A nanobody against the four-helix face of an HPt domain, swap by swap

The target is an HPt domain-containing protein from Spirochaetales, here possibly one domain of a longer chain. HPt domains relay phosphoryl groups through a histidine in bacterial signalling.

Target sequence: MTGNMGKYNWEASAAQIGLAEIVFKRMVEIFIRETEADLKKLEQSCDLGDSEEIVLTAHHIKGAALNMEFNKLAQAAKNLENEARQGKLESAARSRAIIETELVEIRHSLS

The binder is a nanobody of 113 residues, numbered sequentially along the chain shown.

Starting nanobody sequence: QVQLQESGGGLVQPGGSLRLSCAASGTDLSDSSVGWYRQAPGKERELVASIFRGGSTVYAESVEGRFTISRDNVKNTLYLQMNSLKPEDTAMYYCRDNDRHSWGQGTQVTVSS

A model of the two together, with the target as the first chain:
């Protein structure tokens, strides 16, 4: 992971794509908000056993995380997507928890 | 297979306007962060603007206030309205489905007196 040395380096990440740091941090804020909405949807889908919706939602999180280069979060979303396709709900819960933890870390690094 | 087709580029004088379009197939643009990127000769490709799934937008500082990104979910088309164009806006402009890492072929914008 080539991000912040203490966890995330927003200045370096922004420079990689030609943006001012403050604009990149705005992108991170949007990512957090949208991923929080996805996590709420995942909770509901898991409660209902709706594997198809879990797959779709995990796929969206994976794509967004890859775009932001949040690779650990993206890997957890990929695992969740695959586990939901296989009906492995116990493993999917673990992967969902990793996503939640990584999102908390991203939020703390933003402030 | 995701396919993105840009159009609307061309030659325009400084201060002029253009509107770029990106028609998508094989993907629903409303399900992704999508954006416009540009690459000027001898420079690295840079983000111009993105629109996120929820409708939030970000812009490169150099285009803020002059460019507007928008999306028509019915037509599955991404737009970039470019006003007050400057010579430094000259570049190949690419549409991208950010979450799927899919690129269009690009459309040339040339701003010259």
């Amino acid at each position: 992971m080539t991000g912040n040395m203490g966890k995330y380096n927003w200045e370096a990440s922004a420079a990689q794509i030609g943006l001012a740091e403050i604009v990149f941090k705005r992108m991170v804020e949007i990512f957090i908000r949208e991923t929080e909405a996805d996590l709420k949807k995942l909770e509901q889908s898991c409660d209902l056993g709706d594997s198809e919706e879990i797959v779709l939602t995990a796929h969206h999180i994976k794509g967004a995380a890859l775009n932001m280069e949040f690779n650990k979060l993206a890997q957890a979303a990929k695992n969740l997507e695959n586990e939901a396709r296989q009906g492995k709900l116990e493993s999917a819960a673990r992967s969902r928890a990793i996503i939640e933890t990584e999102l908390v870390e991203i939020r703390h690094s933003l402030s | 297979q995701v396919q993105l087709q840009e159009s609307g580029g061309g030659l325009v004088q400084p201060g002029g306007s253009l509107r770029l379009s990106c028609a998508a197939s094989g993907t629903d643009l409303s399900d992704s962060s999508v954006g416009w990127y540009r690459q000027a000769p001898g420079k690295e490709r840079e983000l111009v603007a993105s629109i996120f799934r929820g409708g939030s937008t970000v812009y490169a500082e150099s285009v803020e206030g002059r460019f507007t990104i928008s999306r028509d979910n019915v037509k599955n088309t991404l737009y970039l309205q470019m006003n007050s164009l400057k010579p430094e806006d000259t570049a190949m402009y690419y549409c991208r489905d950010n979450d799927r890492h899919s690129w269009g072929q690009g459309t040339q914008v040339t701003v010259s007196s």

The site is mostly helical and chemically mixed. Target residues V23, M27 and I30 form a greasy strip, with L66 and M68 offering more hydrophobic surface. Close by sit the acids E34 and D38, the bases R26, R33 and K41, and two histidines, H59 and H60. A binder must bury grease against grease while pairing or satisfying the charges around it. In the starting nanobody, F52 and V58 cover the greasy strip, R53 pairs with E34 and D38, and the CDR3 loop reaches N67, G63 and L66. Every structure and every outcome below is computed by a prediction model; no assay has tested any of them.

1. Round 1 makes three swaps: D31→Y and S33→N in CDR1, and R53→N in CDR2. The variant scores far below the template, which is still the starting nanobody and stays so. In the template, D31 rests against H60, S33 only grazes N67, and R53 forms salt bridges with both E34 and D38. The model finds no reliable placement for the variant, so its new contacts can't be read. One likely factor is charge: neutral asparagine cannot replace arginine's pairing with two acids.

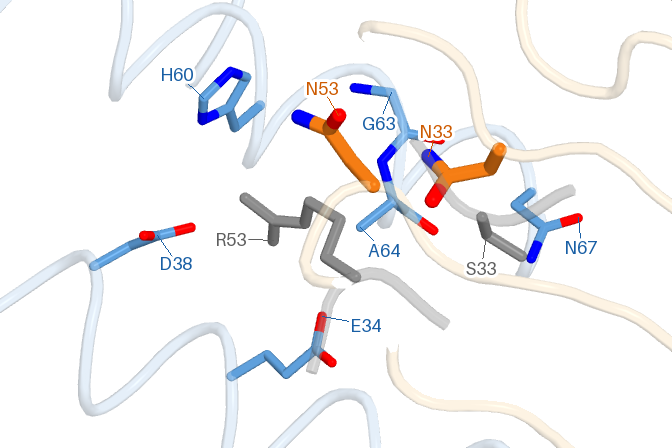
Close-up of R53→N and S33→N near target residues E34, D38, H60 and N67, with the old side chains gray, the new ones orange and the target's residues blue. Only one of the repeated predictions is pictured each time, with dashes for its possible hydrogen bonds; the text follows the consensus of the predictions, so the two can differ.

2. Round 2 pairs S33→T in CDR1 with F52→N in CDR2. Predicted affinity is far lower, and the template is unchanged. F52 lies against M27 and I30 in the template, while S33 has little contact. Again the variant has no dependable modelled pose. Asparagine's polar amide is probably a poor substitute for an aromatic ring on this greasy patch, though the two swaps are not separated.

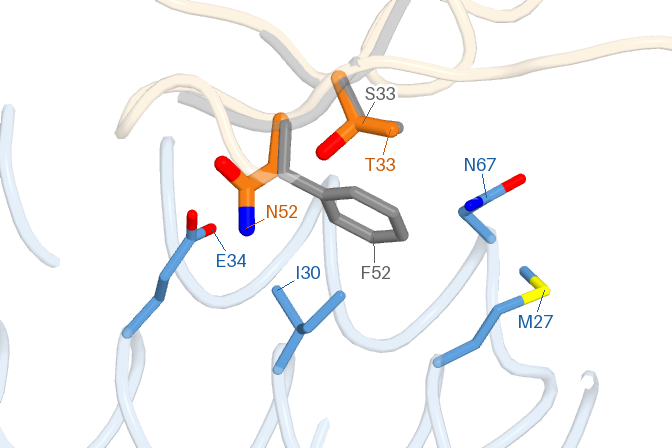
Close-up of F52→N and S33→T, laid onto the template's pose, with target residues M27, I30, E34 and N67.

3. Round 3 changes three CDR2 residues: R53→K, S56→K and Y59→N. The variant is predicted to bind far more weakly, so the template holds. There, R53 bridges E34 and D38, S56 touches I30 and hydrogen-bonds to R33, and Y59 makes only slight contact with V23. The variant's position on the target is too uncertain to interpret. A plausible problem is K56, which would put a positive charge beside the target's own R33.

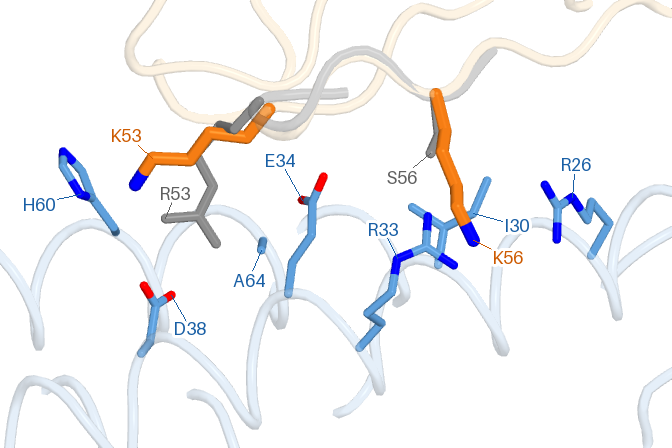
Close-up of R53→K and S56→K, laid onto the template's pose, with target residues I30, R33, E34, D38 and H60.

4. Round 4 combines S33→W in CDR1 with R100→Y in CDR3. It scores far above the template and becomes the new one. S33 had merely brushed N67; W33 lies against M27, A64, N67 and M68. R100 had little hold on H59, whereas Y100 stacks its bulk on it. Elsewhere, D31 gains a backbone hydrogen bond to H60, and D99 trades its contact with G63 for a hydrogen bond to H60. R53 now sits near the like-charged K41, a possible small cost. The larger buried aromatic surface probably helps, but the round can't divide credit between the two swaps.

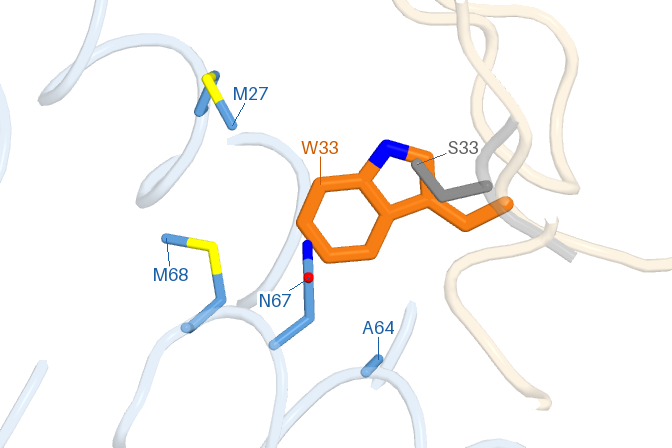
Close-up of S33→W with target residues M27, A64, N67 and M68.

5. Round 5 tries R53→G and V58→R in CDR2 with R96→G in CDR3. Predicted affinity falls far below that of the template, which is kept. In it, R53 holds D38 by a salt bridge, bonds to E34 through its backbone and covers H60; V58 touches M27; R96 hydrogen-bonds to N67. No trustworthy pose emerges for the variant. Glycine has no side chain with which to pair with D38, which may explain part of the loss.

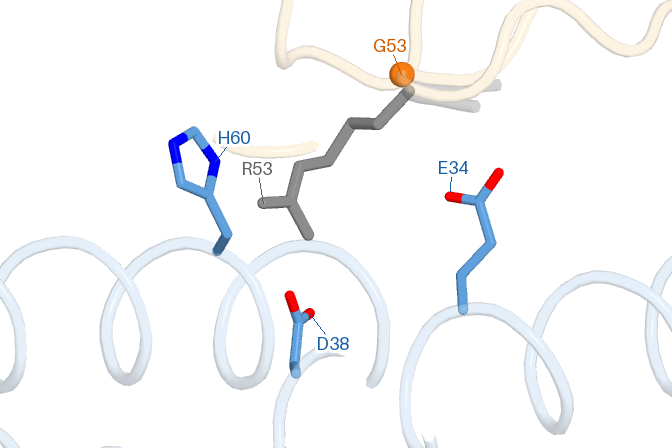
Close-up of R53→G, laid onto the template's pose, with target residues E34, D38 and H60.

6. Round 6 swaps S32→T in CDR1 and V58→I in CDR2. This variant is expected to enhance affinity and is carried forward as the template. Residue 32 grazes H60 before and after. At 58 the contact widens, from M27 alone to V23, R26, M27 and I30, while framework residue L47 loses its touch on M27. Isoleucine's extra carbon likely fills the greasy strip better than valine, although the swaps were not tested apart.

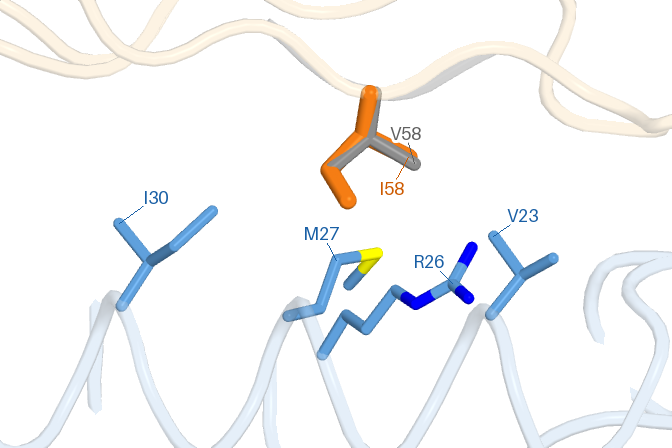
Close-up of V58→I with target residues V23, R26, M27 and I30.

7. Round 7 makes S56→A in CDR2 and Y100→K in CDR3. The variant scores below the template, which stays in place. A56 still touches I30 but gives up the hydrogen bond to R33. K100 only skims H59, where Y100 had covered both H59 and H60. D99 also loses its contacts with H60, and D31 exchanges its backbone hydrogen bond to H60 for one from its side chain. Losing the aromatic ring over the histidines is a reasonable suspect, but not an isolated one.

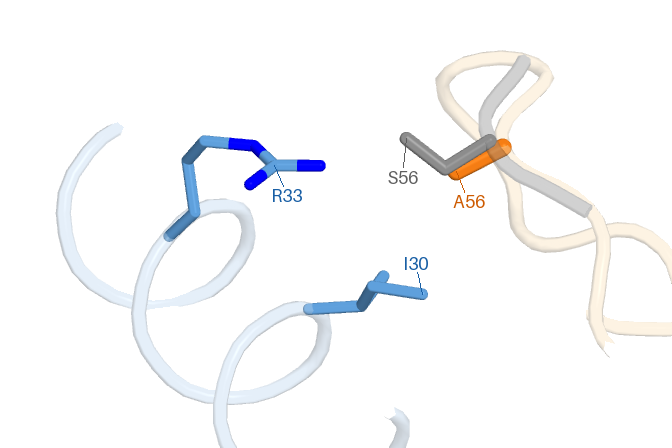
Close-up of S56→A with target residues I30 and R33.

8. Round 8 puts in T32→Q in CDR1, I58→K in CDR2 and D99→V in CDR3. It is predicted to bind far more weakly, and the template survives. There, T32 has slight contact with H60, I58 fills the strip from V23 to I30, and D99 both hydrogen-bonds to H60 and lies against it. The model cannot place the variant with confidence. Lysine at 58 would bring a charge into greasy surroundings and close to R26, a likely penalty.

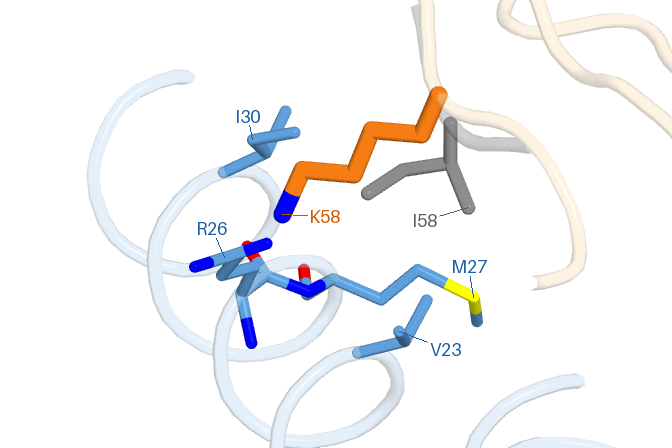
Close-up of I58→K, laid onto the template's pose, with target residues V23, R26, M27 and I30.

9. Round 9 alters three neighbors in CDR2: F52→M, R53→S and G54→S. The variant lands far below the template, which does not change. F52 had covered M27, I30 and E34; R53 had paired with D38; G54 had bonded to E34 through its backbone. Nothing firm can be said of the variant's own contacts. Serine is uncharged, so the loss of the pairing with D38 may matter, but the three swaps remain entangled.

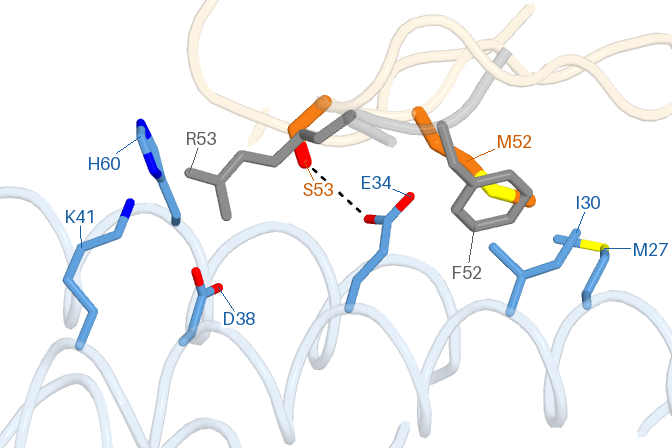
Close-up of F52→M and R53→S with target residues M27, I30, E34, D38, K41 and H60.

10. Round 10 brings D31→N in CDR1, G54→Y in CDR2 and H101→L in CDR3. It scores above the template and replaces it. N31 keeps the backbone hydrogen bond to H60. Y54 keeps the one to E34 and adds a hydrogen bond to D38, with its side chain lying over E34, A37 and D38. L101 gives up H101's hydrogen bond to the backbone of G63 but still covers L66 and N67, and L47 regains M27. The clearest gain in contact is at Y54, where glycine had no side chain to offer; the modelled improvement still belongs to the set.

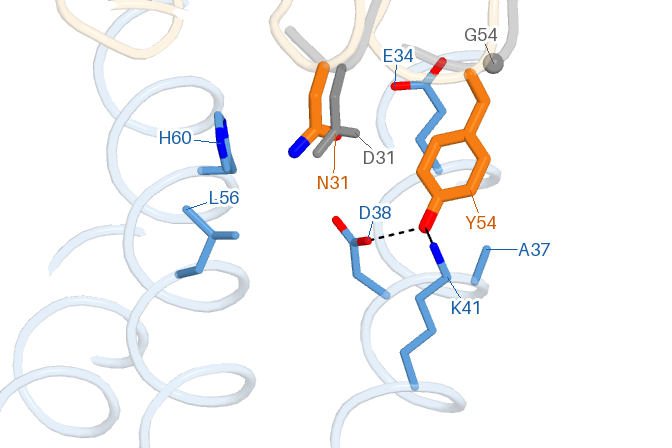
Close-up of G54→Y and D31→N with target residues E34, A37, D38 and H60.

11. Round 11 swaps N31→S in CDR1, R53→Y in CDR2 and N98→S in CDR3. Predicted affinity is far lower, so the template remains. Y53 retains the backbone bond to E34 and the contact with H60 but loses the salt bridge to D38. S31 drops its backbone bond to H60, and S98 moves from N67 to G63. R96 and D99 lose their hydrogen bonds as well, while W33 gains one to E34. An aromatic ring at 53 seems unable to make up for the missing charge.

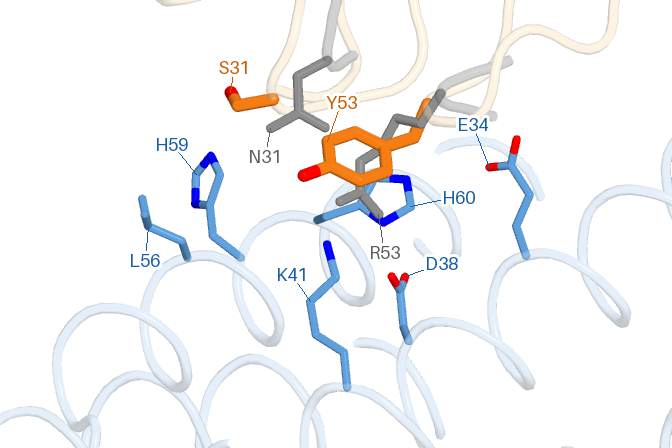
Close-up of R53→Y and N31→S with target residues E34, D38, K41, H59 and H60.

12. Round 12 tests F52→I and R53→K in CDR2 with N98→S in CDR3. The result is far below the template, which is retained. The template uses F52 against M27, I30 and E34, R53 against D38 and H60, and N98 against N67. The variant has no settled pose to compare. Isoleucine is greasy but smaller than phenylalanine and lacks its ring, so it may cover the strip less well.

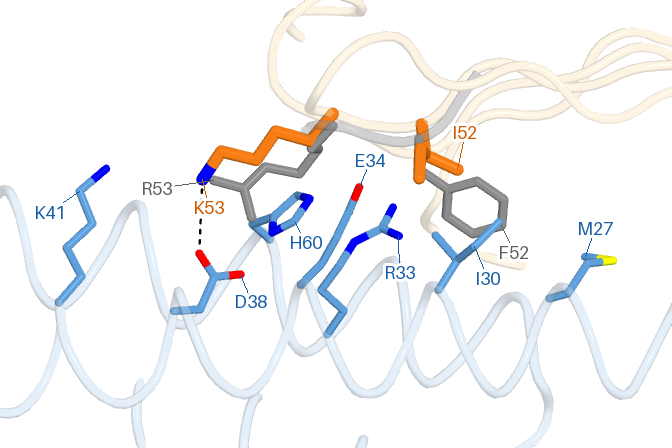
Close-up of R53→K and F52→I with target residues M27, I30, E34, D38 and H60.

13. Round 13 joins R53→N in CDR2 to Y100→L in CDR3. It is expected to reduce affinity greatly, leaving the template as it was. N53 keeps only the backbone hydrogen bond to E34; the salt bridge to D38 and the contact with H60 disappear. L100 scarcely meets H59, and L47 loses M27. The missing charge at 53 is a probable contributor, alongside the weaker cover over the histidines.

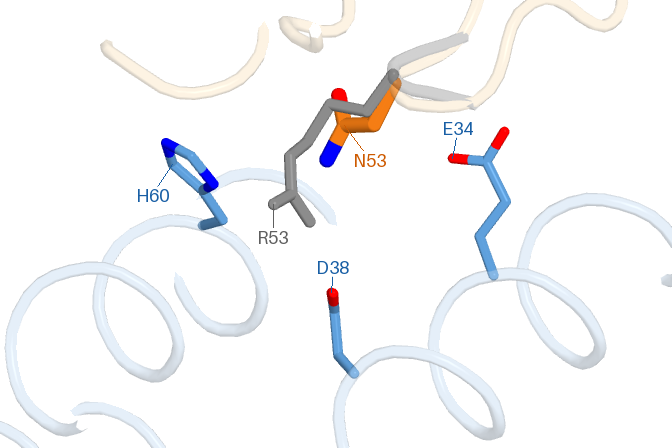
Close-up of R53→N with target residues E34, D38 and H60.

14. Round 14 makes two conservative swaps, I58→M in CDR2 and L101→V in CDR3. The variant nonetheless scores far below the template, which stays. M58 touches the same four residues as I58. V101, however, has no lasting contact with the target where L101 covered L66 and N67, and Y54 no longer lies against D38. Valine's shorter side chain may simply not reach, but these modest changes don't fully explain so large a drop.

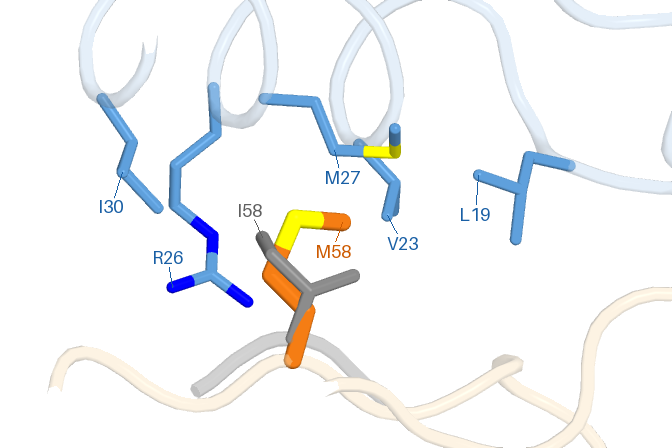
Close-up of I58→M with target residues V23, R26, M27 and I30.

15. Round 15 applies N31→D in CDR1, Y54→G in CDR2 and Y100→K in CDR3. Predicted affinity is lower, and the template is kept. D31 loses the backbone bond to H60. G54 preserves its backbone bond to E34 but forfeits everything the tyrosine side chain made with E34, A37 and D38. K100 has only faint contact with H59 and H60, and L47 lets go of M27. The common thread is probably lost aromatic surface, at 54 and 100 together.

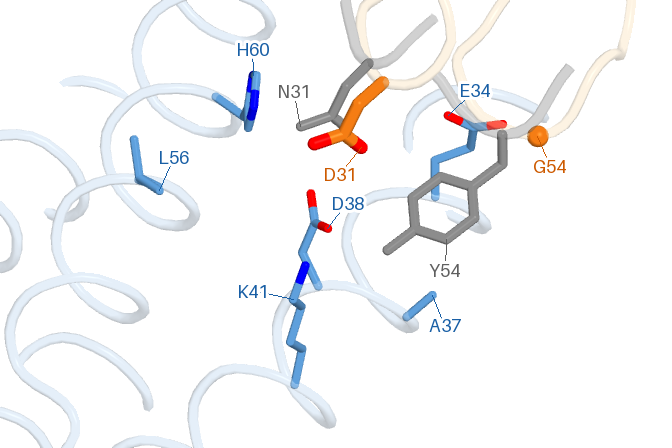
Close-up of Y54→G and N31→D with target residues E34, A37, D38 and H60.

16. Round 16 sets W33→A in CDR1 beside Y100→K in CDR3. It is predicted to bind more weakly than the template. A33 has no stable contact, where W33 had covered M27, A64, N67 and M68, and K100 likewise loses both histidines. L47 drops M27, R53 its backbone bond to E34, and D99 its hydrogen bond to H60. Alanine is probably too small to fill tryptophan's place.

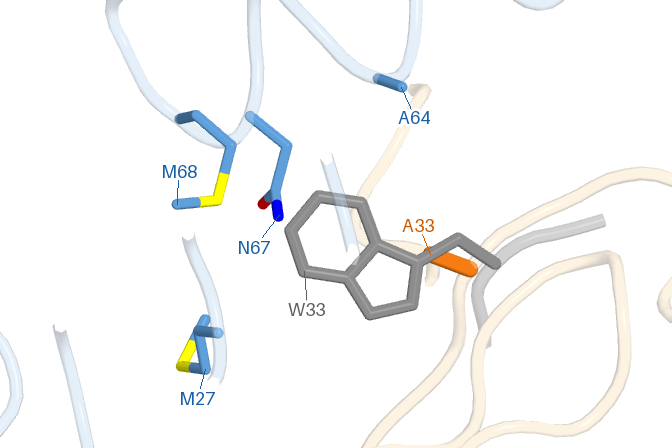
Close-up of W33→A with target residues M27, A64, N67 and M68.

The overall best is therefore the round 10 design, which scores far above the starting nanobody. It differs from the start by D31→N, S32→T, S33→W, G54→Y, V58→I, R100→Y and H101→L.

Final nanobody sequence: QVQLQESGGGLVQPGGSLRLSCAASGTDLSNTWVGWYRQAPGKERELVASIFRYGSTIYAESVEGRFTISRDNVKNTLYLQMNSLKPEDTAMYYCRDNDYLSWGQGTQVTVSS

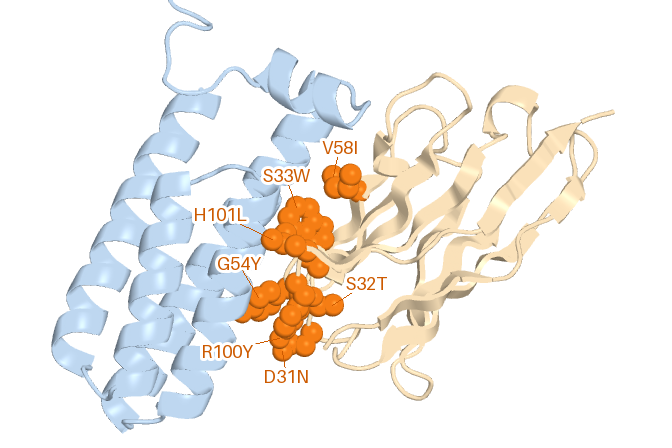
The whole final complex, with the target in pale blue, the binder in pale orange and the side chains that differ from the start as orange spheres.

What this target wants from a binder, as far as the predictions go, is grease in the middle and well-placed polarity around it. They favor a large aromatic at 33 to cover M27, A64, N67 and M68; asparagine, threonine and alanine there all came with losses. They favor phenylalanine at 52 and isoleucine at 58 along the M27 and I30 strip. Polar or charged residues at either position fared badly, and so did methionine, always alongside other swaps.

At 53 the predictions favor arginine, which pairs with D38. Asparagine, lysine, glycine, serine and tyrosine all appeared in losing variants, so positive charge alone may not be enough. Tyrosine at 54 adds contact beside the same acids, and serine at 56 supplies a hydrogen bond to R33. In CDR3, tyrosine at 100 suits the two histidines better than lysine or leucine appears to, and leucine at 101 suits L66 and N67 better than valine. R96, N98 and D99 are best left alone, since the variants that changed them all lost.

The things to avoid are extra positive charge near R26 and R33, small residues where broad side chains now lie, and the loss of the charge facing D38. Because every round changed at least two residues, these are leanings for each position, not proofs, and single swaps would be the way to test them.